How do you grip a surface crowded with glutamates when arginines and a lysine sit among them? Covering a charged group strips away its water, so a binder has to offer a partner in return. That is the problem posed by this site on a bacterial 8-oxo-dGTP diphosphatase.

Here is the target: MKPIQPNIDVSCAIIEQDGQVLAAQRGEAMNMPLKWEFPGGKVEPHESAATCLRREIREELGVDIRIITALPPSEWSYPDFTITLYPFVCHLESGMLRLAEHRAVCWLSPEKLPTLDWAEADEPVLQDYFRYLKG

And here is our starting nanobody: QVQLVESGGALVQPGGSLRLSCAASGFTASSYTMRWYRQAPGKEREWVAGISSTTSFTSYEDSVKGRFTISRDDARNTVYLQMNSLKPEDTAVYYCAKAHPQRGIEGSTYWGQGTQVTVSS

The two are predicted to dock like this:
Amino acid sequence: MKPIQPNIDVSCAIIEQDGQVLAAQRGEAMNMPLKWEFPGGKVEPHESAATCLRREIREELGVDIRIITALPPSEWSYPDFTITLYPFVCHLESGMLRLAEHRAVCWLSPEKLPTLDWAEADEPVLQDYFRYLKG
Amino acid sequence: QVQLVESGGALVQPGGSLRLSCAASGFTASSYTMRWYRQAPGKEREWVAGISSTTSFTSYEDSVKGRFTISRDDARNTVYLQMNSLKPEDTAVYYCAKAHPQRGIEGSTYWGQGTQVTVSS
């Protein structure tokens, strides 16, 4: 019988602007240090993934986003826990980017996104995004 | 052990002000994102304000922007919520929370017991 692992629900934002997508680099002191991710955070028991996402993006990046659509949830199993990512395609609505937690951000065209060292859980989300772009 | 103790809730008239305190122990509050939440009777708990691991980065829910200010005193390991221009719809139990940026089980959110704020004429 396999051990039951905790499941952590995380929302994440694929923020599009001017044909580019925002990627955020995790800090040196975080787990998965220096890996790139779609920004977001843990969904609390009392909130939806969409509500969580708006809160996290305000806290982490200082901006408001408009959610365009949800992509399929994506599960990834690490040795000690399972993460479920709830990705949303978004546009910037207001505010100026400022970094509260991330080491860096960059804007990349979709075809250049795979050149980053992505956190493992985010790689399937990246593939779903490419599928979304095709149509 | 991690503890969060909220205080400062009171009965106040519309337009009044209150300052809530969240005394943290068992961890260094400035190393984490700290949040205030509130829960009105019969409603779900909602996020009110957050302060990042630096004091220069605060964020607010739209209905409280310009009226509420989150801050922290690192020497006292305490987080504050200054609430001005209070309205009846601000009536709720207010909770302090320690949030963790990690994507793992070590990043559990910790909650206080709450403090009651009542705004009525």

Every structure, and every gain or loss in binding, is a computational estimate rather than a measurement. Numbering is sequential along each chain, with no antibody scheme. Mutations are always in the binder, and each design is built on and compared with the best so far, the working design.

## Design 1

We begin with p.Thr109Lys in CDR3, where threonine rests against target Glu44 and hydrogen-bonds to it. Binding drops sharply, per the model. No reliable pose emerges, but lysine may be too long to replace that close hydroxyl contact.

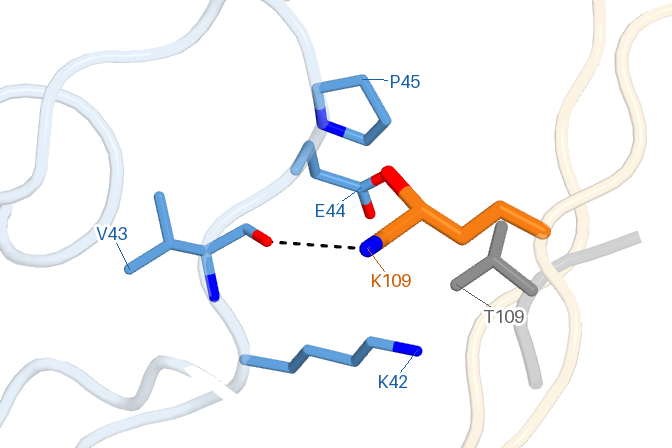
Here is p.Thr109Lys, with the old side chain gray, the new one orange, and target residues, including Lys42 and Glu44, blue. Each close-up shows one of several predicted models, with close polar atoms joined by dashes; the text follows the consensus of the predictions, so the two can differ.

## Design 2

With p.Thr109Arg, the same partner of target Glu44 becomes a different cation. Engagement likely fades badly. The pose is again uncertain, though both results suggest that fit matters more here than opposite charge.

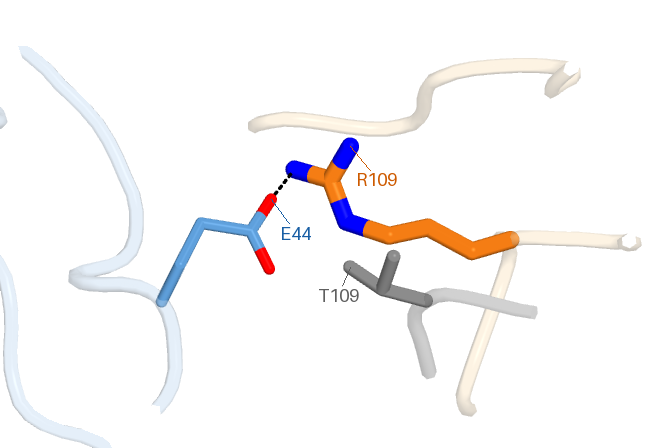
We see p.Thr109Arg beside target Glu44.

## Design 3

Next is p.Arg35Lys in CDR1, where arginine forms salt bridges with target Glu44, Glu56 and Glu59, close to target Arg55. Predicted affinity decreases steeply, with no dependable pose. Lysine keeps the charge, but probably cannot span three carboxylates as the broad guanidinium group does.

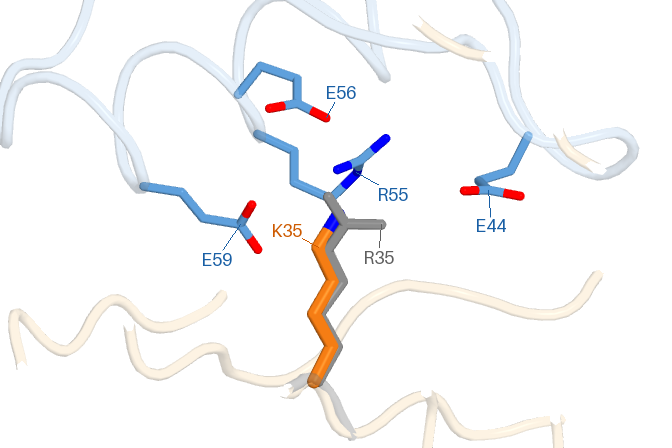
On the earlier pose, p.Arg35Lys is overlaid near target Glu44, Glu56 and Glu59.

## Design 4

In CDR3, p.His100Trp/p.Pro101Glu replaces a histidine with no steady contact and a proline that grazes target Glu101. Modelled binding is weaker. The geometry is unresolved, so either the added bulk or an acid among acids could be responsible.

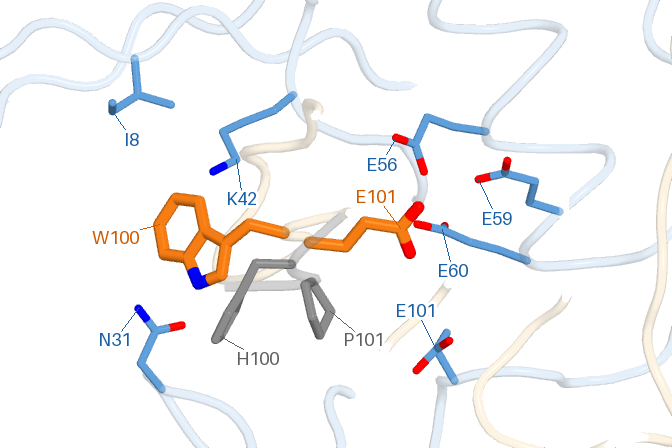
On the earlier pose, p.His100Trp/p.Pro101Glu is overlaid near target Lys42, Glu60 and Glu101.

## Design 5

Now p.Ser59Asp/p.Ser108Met changes a CDR2 serine lying against target Arg58 and Glu59, and a CDR3 serine brushing target Lys42. The pair severely compromises predicted affinity. Aspartate might repel target Glu59, but we have no trustworthy pose and cannot separate the mutations.

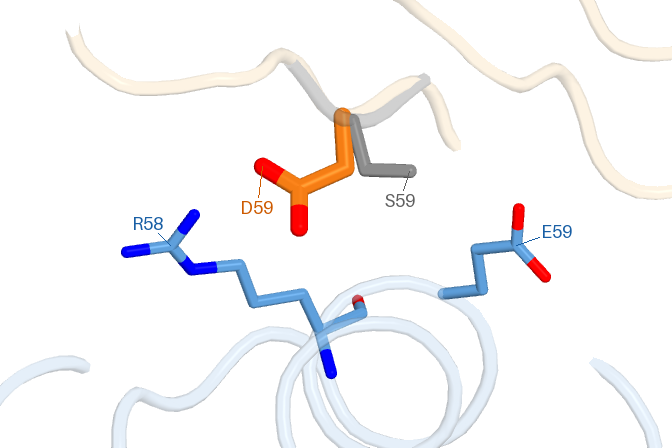
This overlay on the earlier pose shows p.Ser59Asp with target Arg58 and Glu59.

## Design 6

In CDR2, p.Phe57His/p.Ser59Gly alters that same serine and a ring seated on target Glu60, Leu61, Arg98 and Ala100. The combination strongly disfavors computed binding. No clear pose results; both changes plausibly give up packing.

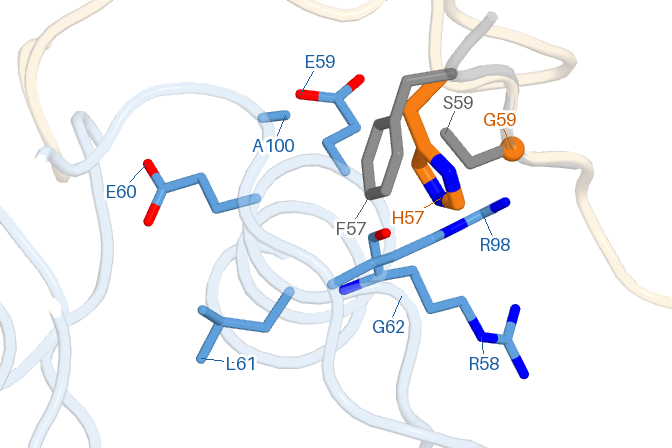
Laid onto the earlier pose, p.Phe57His/p.Ser59Gly appears with target Arg58, Glu59, Arg98 and Ala100.

## Design 7

With p.Ser59Glu, only the serine against target Arg58 and Glu59 changes. Binding drops heavily, per the model. The pose is uncertain, but crowding or repulsion from target Glu59 may outweigh any attraction to the arginine.

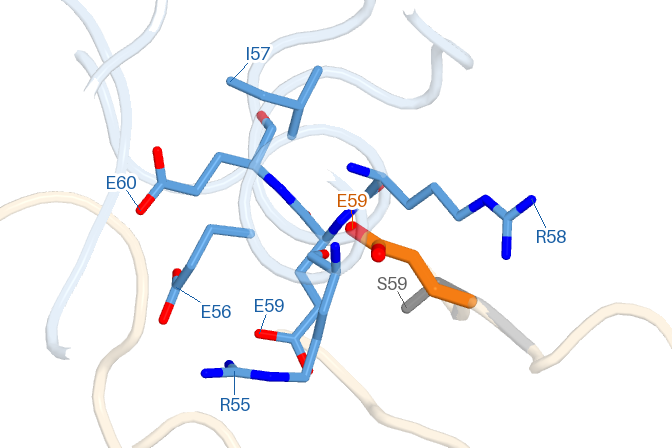
On the earlier pose, p.Ser59Glu is overlaid beside target Arg55 through Glu60.

## Design 8

Next, p.Arg35Gly/p.Phe57Ile replaces both the arginine bridging three target glutamates and the ring on target Arg98 and Ala100. Engagement likely fades dramatically. No convincing pose remains, and losing either the bridges or the aromatic surface could account for it.

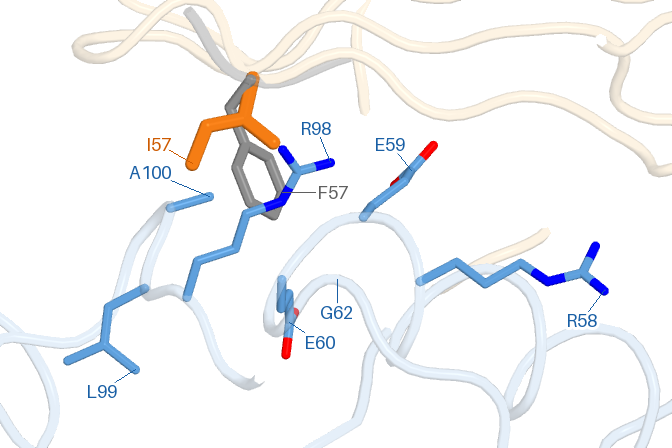
Laid onto the earlier pose, p.Phe57Ile appears with target Glu60, Arg98 and Ala100.

## Design 9

The pair p.Ser56Thr/p.Ser108Tyr changes CDR2 and CDR3 serines that skim target Arg98 and Lys42, respectively. Predicted affinity decreases greatly. There is no reliable pose, and such faint original contacts do not explain the loss.

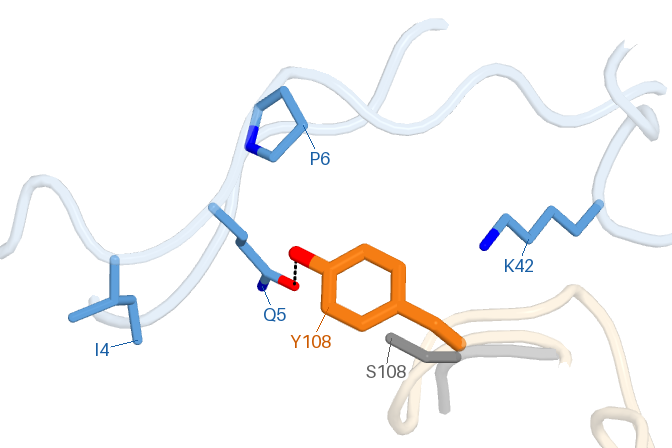
Here p.Ser108Tyr appears with target Ile4, Gln5, Pro6 and Lys42.

## Design 10

In CDR2, p.Gly50His adds a side chain where glycine just reaches target Glu59. Modelled binding is much weaker. The arrangement is unresolved, but there may be no room for a ring.

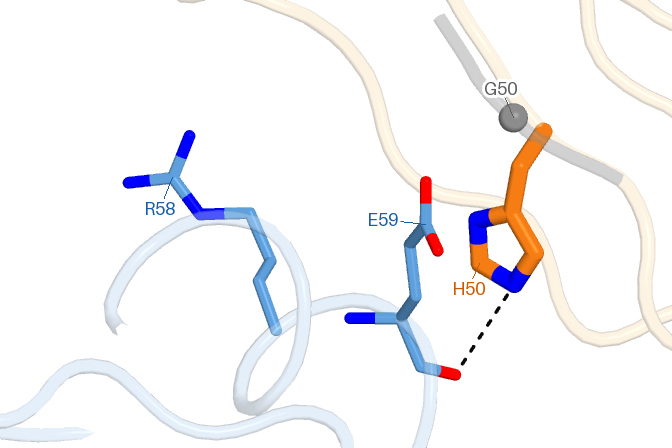
We see p.Gly50His beside target Arg58 and Glu59.

## Design 11

In CDR3, p.Pro101Lys/p.Ile105Ser replaces the proline grazing target Glu101 and an isoleucine resting on target Phe81. The pair greatly boosts predicted affinity and becomes the working design.

Binder Lys101 forms salt bridges with target Glu56, Glu59 and Glu60, while binder Ser105 hydrogen-bonds through its backbone to target Lys42. Binder Glu106 loses its hydrogen bond to target Asn31, and binder Thr109 its packing against target Glu44. A cation in the acidic cluster plausibly outweighs those losses, although neither mutation is tested alone.

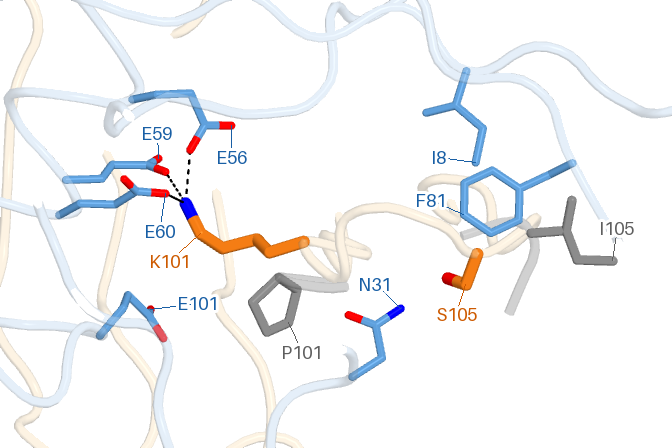
Here p.Pro101Lys/p.Ile105Ser appears with target Glu56, Glu59, Glu60 and Phe81.

## Design 12

Now p.Ser52Asn lengthens a CDR2 residue that scarcely meets target Ala100 and Glu101. This favors computed binding, and we carry it forward. The asparagine hydrogen-bonds to target Glu101, which also gains a salt bridge from binder Lys101, though binder Phe57 loses contact with target Glu59. The amide seems to supply just enough reach.

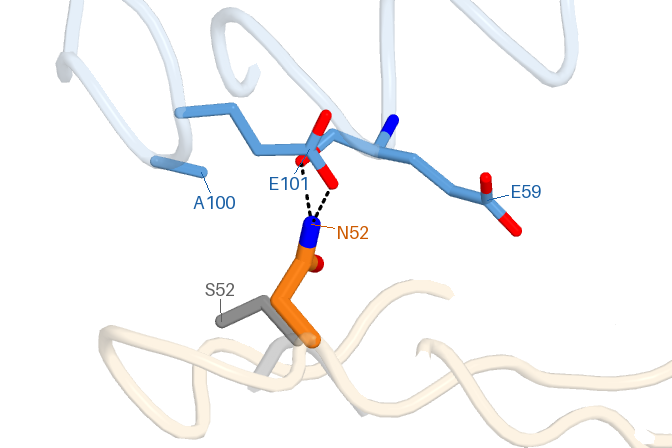
We see p.Ser52Asn with target Glu59, Ala100 and Glu101.

## Design 13

With p.Arg103Thr, we change a CDR3 arginine that forms salt bridges with target Glu37 and Asp122 and leans on target Ile83, near target Arg26. Binding drops sharply, per the model. No pose is dependable, but short, neutral threonine presumably cannot replace those bridges.

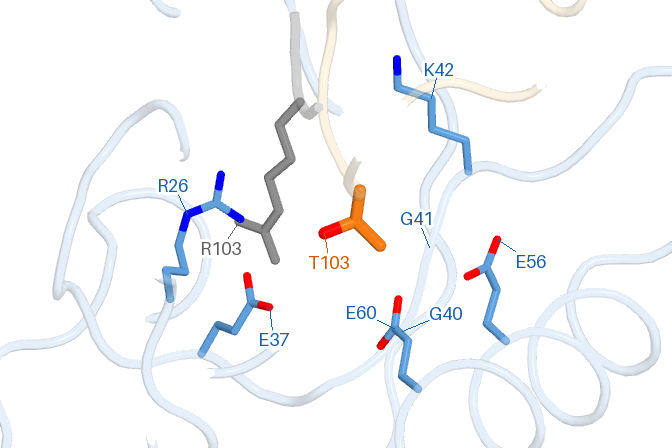
On the earlier pose, p.Arg103Thr is overlaid near target Arg26 and Glu37.

## Design 14

Next, p.Arg103Leu/p.Ser105Trp changes that arginine and a serine lightly touching target Phe81. Engagement likely fades substantially.

Leucine settles against target Met30, Glu101 and His102, and tryptophan against target Val10, Lys42, Phe81 and Ile83. However, the arginine's bridges are gone, and binder Lys101 loses those to target Glu56 and Glu59. The new packing apparently cannot repay the lost charge pairs.

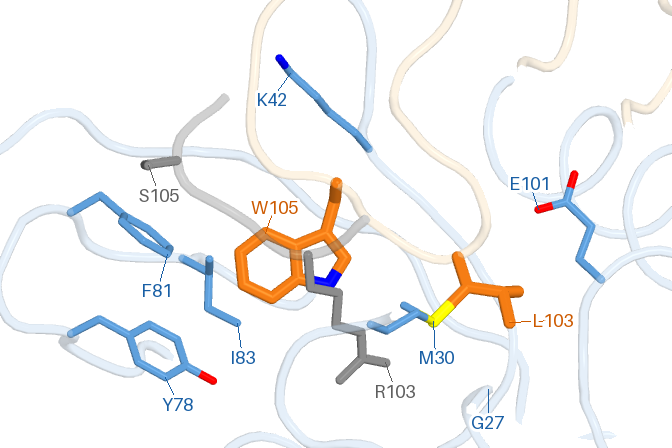
With the old binder laid onto the new pose, p.Arg103Leu/p.Ser105Trp appears near target Met30, Phe81 and Ile83.

## Design 15

Back in CDR2, p.Asn52Tyr replaces the amide bonded to target Glu101. Predicted affinity decreases steeply. Without a reliable pose, we can only suspect that the ring is too large.

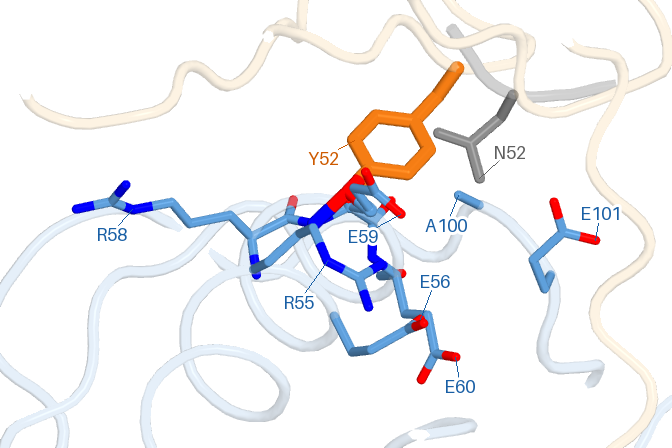
Here p.Asn52Tyr appears with target Glu59, Ala100 and Glu101.

## Design 16

With p.Asn52Arg, that same partner of target Glu101 becomes a cation. Modelled binding is far weaker.

The arginine does form salt bridges with target Glu56, Glu59 and Glu101. But binder Lys101 loses the first two, and binder Thr33 loses its hydrogen bond to the third. The long side chain seems to compete for partners already taken.

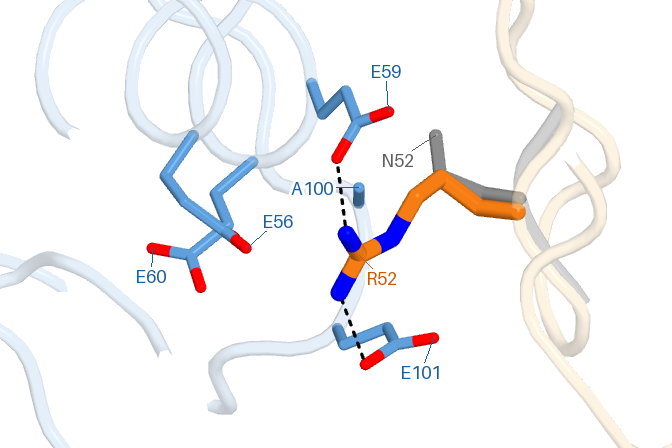
We see p.Asn52Arg among target Glu56, Glu59 and Glu101.

## Design 17

The pair p.Gly50Tyr/p.Thr109Tyr replaces the glycine near target Glu59 and the threonine bonded to target Glu44. It strongly disfavors computed binding. The pose is unresolved, but the result fits the earlier losses with larger residues at each position.

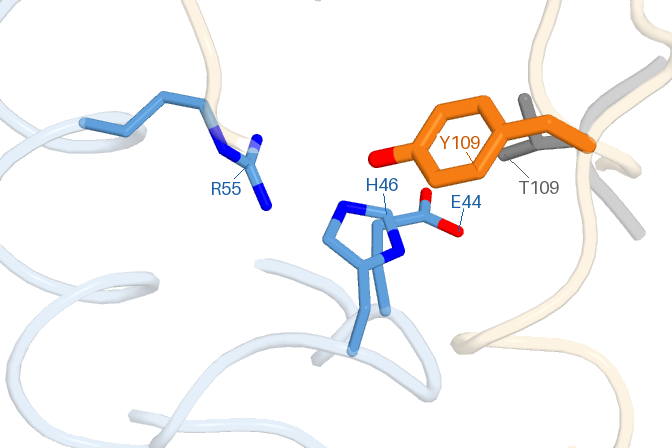
On the earlier pose, p.Thr109Tyr is overlaid near target Glu44, His46 and Arg55.

## Design 18

Now p.Thr54Arg/p.Glu106Leu changes a CDR2 threonine skimming target Ala100 and a CDR3 glutamate brushing target Lys42. The pair boosts predicted affinity and is kept.

Arginine hydrogen-bonds to the backbone of target Leu99, and leucine nestles against target Pro6, Ile8 and Phe81. Binder His100 and Gln102 gain hydrogen bonds to target Lys42 and Arg26, respectively, while binder Arg103 loses its backbone bond to target Asn31. Covering a nonpolar patch and adding a hydrogen bond may both help; we cannot divide the credit.

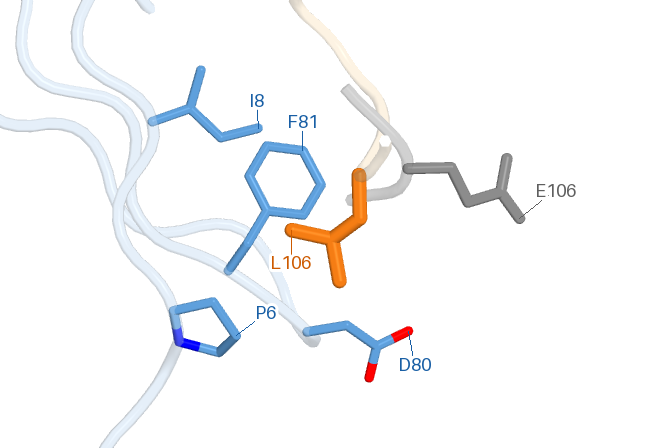
Here p.Glu106Leu appears with target Pro6, Ile8, Asp80 and Phe81.

## What this target wants

The best design overall carries p.Ser52Asn/p.Thr54Arg/p.Pro101Lys/p.Ile105Ser/p.Glu106Leu and is predicted to bind far better than the start.

Its sequence is: QVQLVESGGALVQPGGSLRLSCAASGFTASSYTMRWYRQAPGKEREWVAGINSRTSFTSYEDSVKGRFTISRDDARNTVYLQMNSLKPEDTAVYYCAKAHKQRGSLGSTYWGQGTQVTVSS

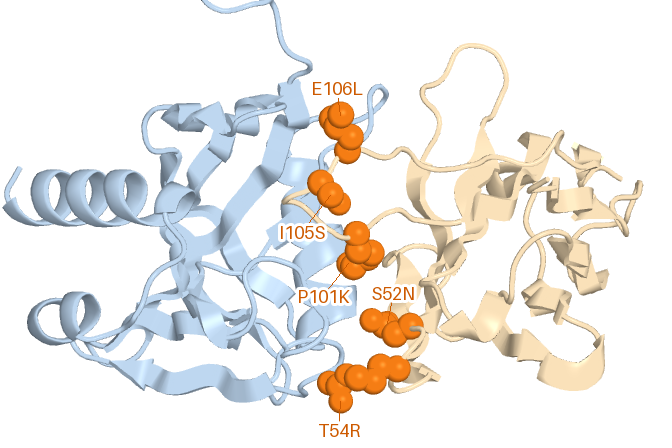
The final complex shows the target in pale blue and the binder in pale orange, with side chains that differ from the start as orange spheres.

The predictions favor three well-placed binder cations: Arg35 and Lys101 at the cluster around target Glu56 and Glu59, and Arg103 at target Glu37 and Asp122. Around them, they favor compact binder residues: Gly50, Asn52, Ser59 and Thr109. For packing, they favor binder Phe57 against target Arg98 and Ala100, and binder Leu106 on the patch around target Phe81, though these positions, like binder 101, change only in pairs.

The predictions argue against an acid at binder position 59, bulk in place of those compact residues, and trading salt bridges for hydrophobic contact. Even on this acidic surface, an added positive charge seems useful only where it fits without displacing an existing partner.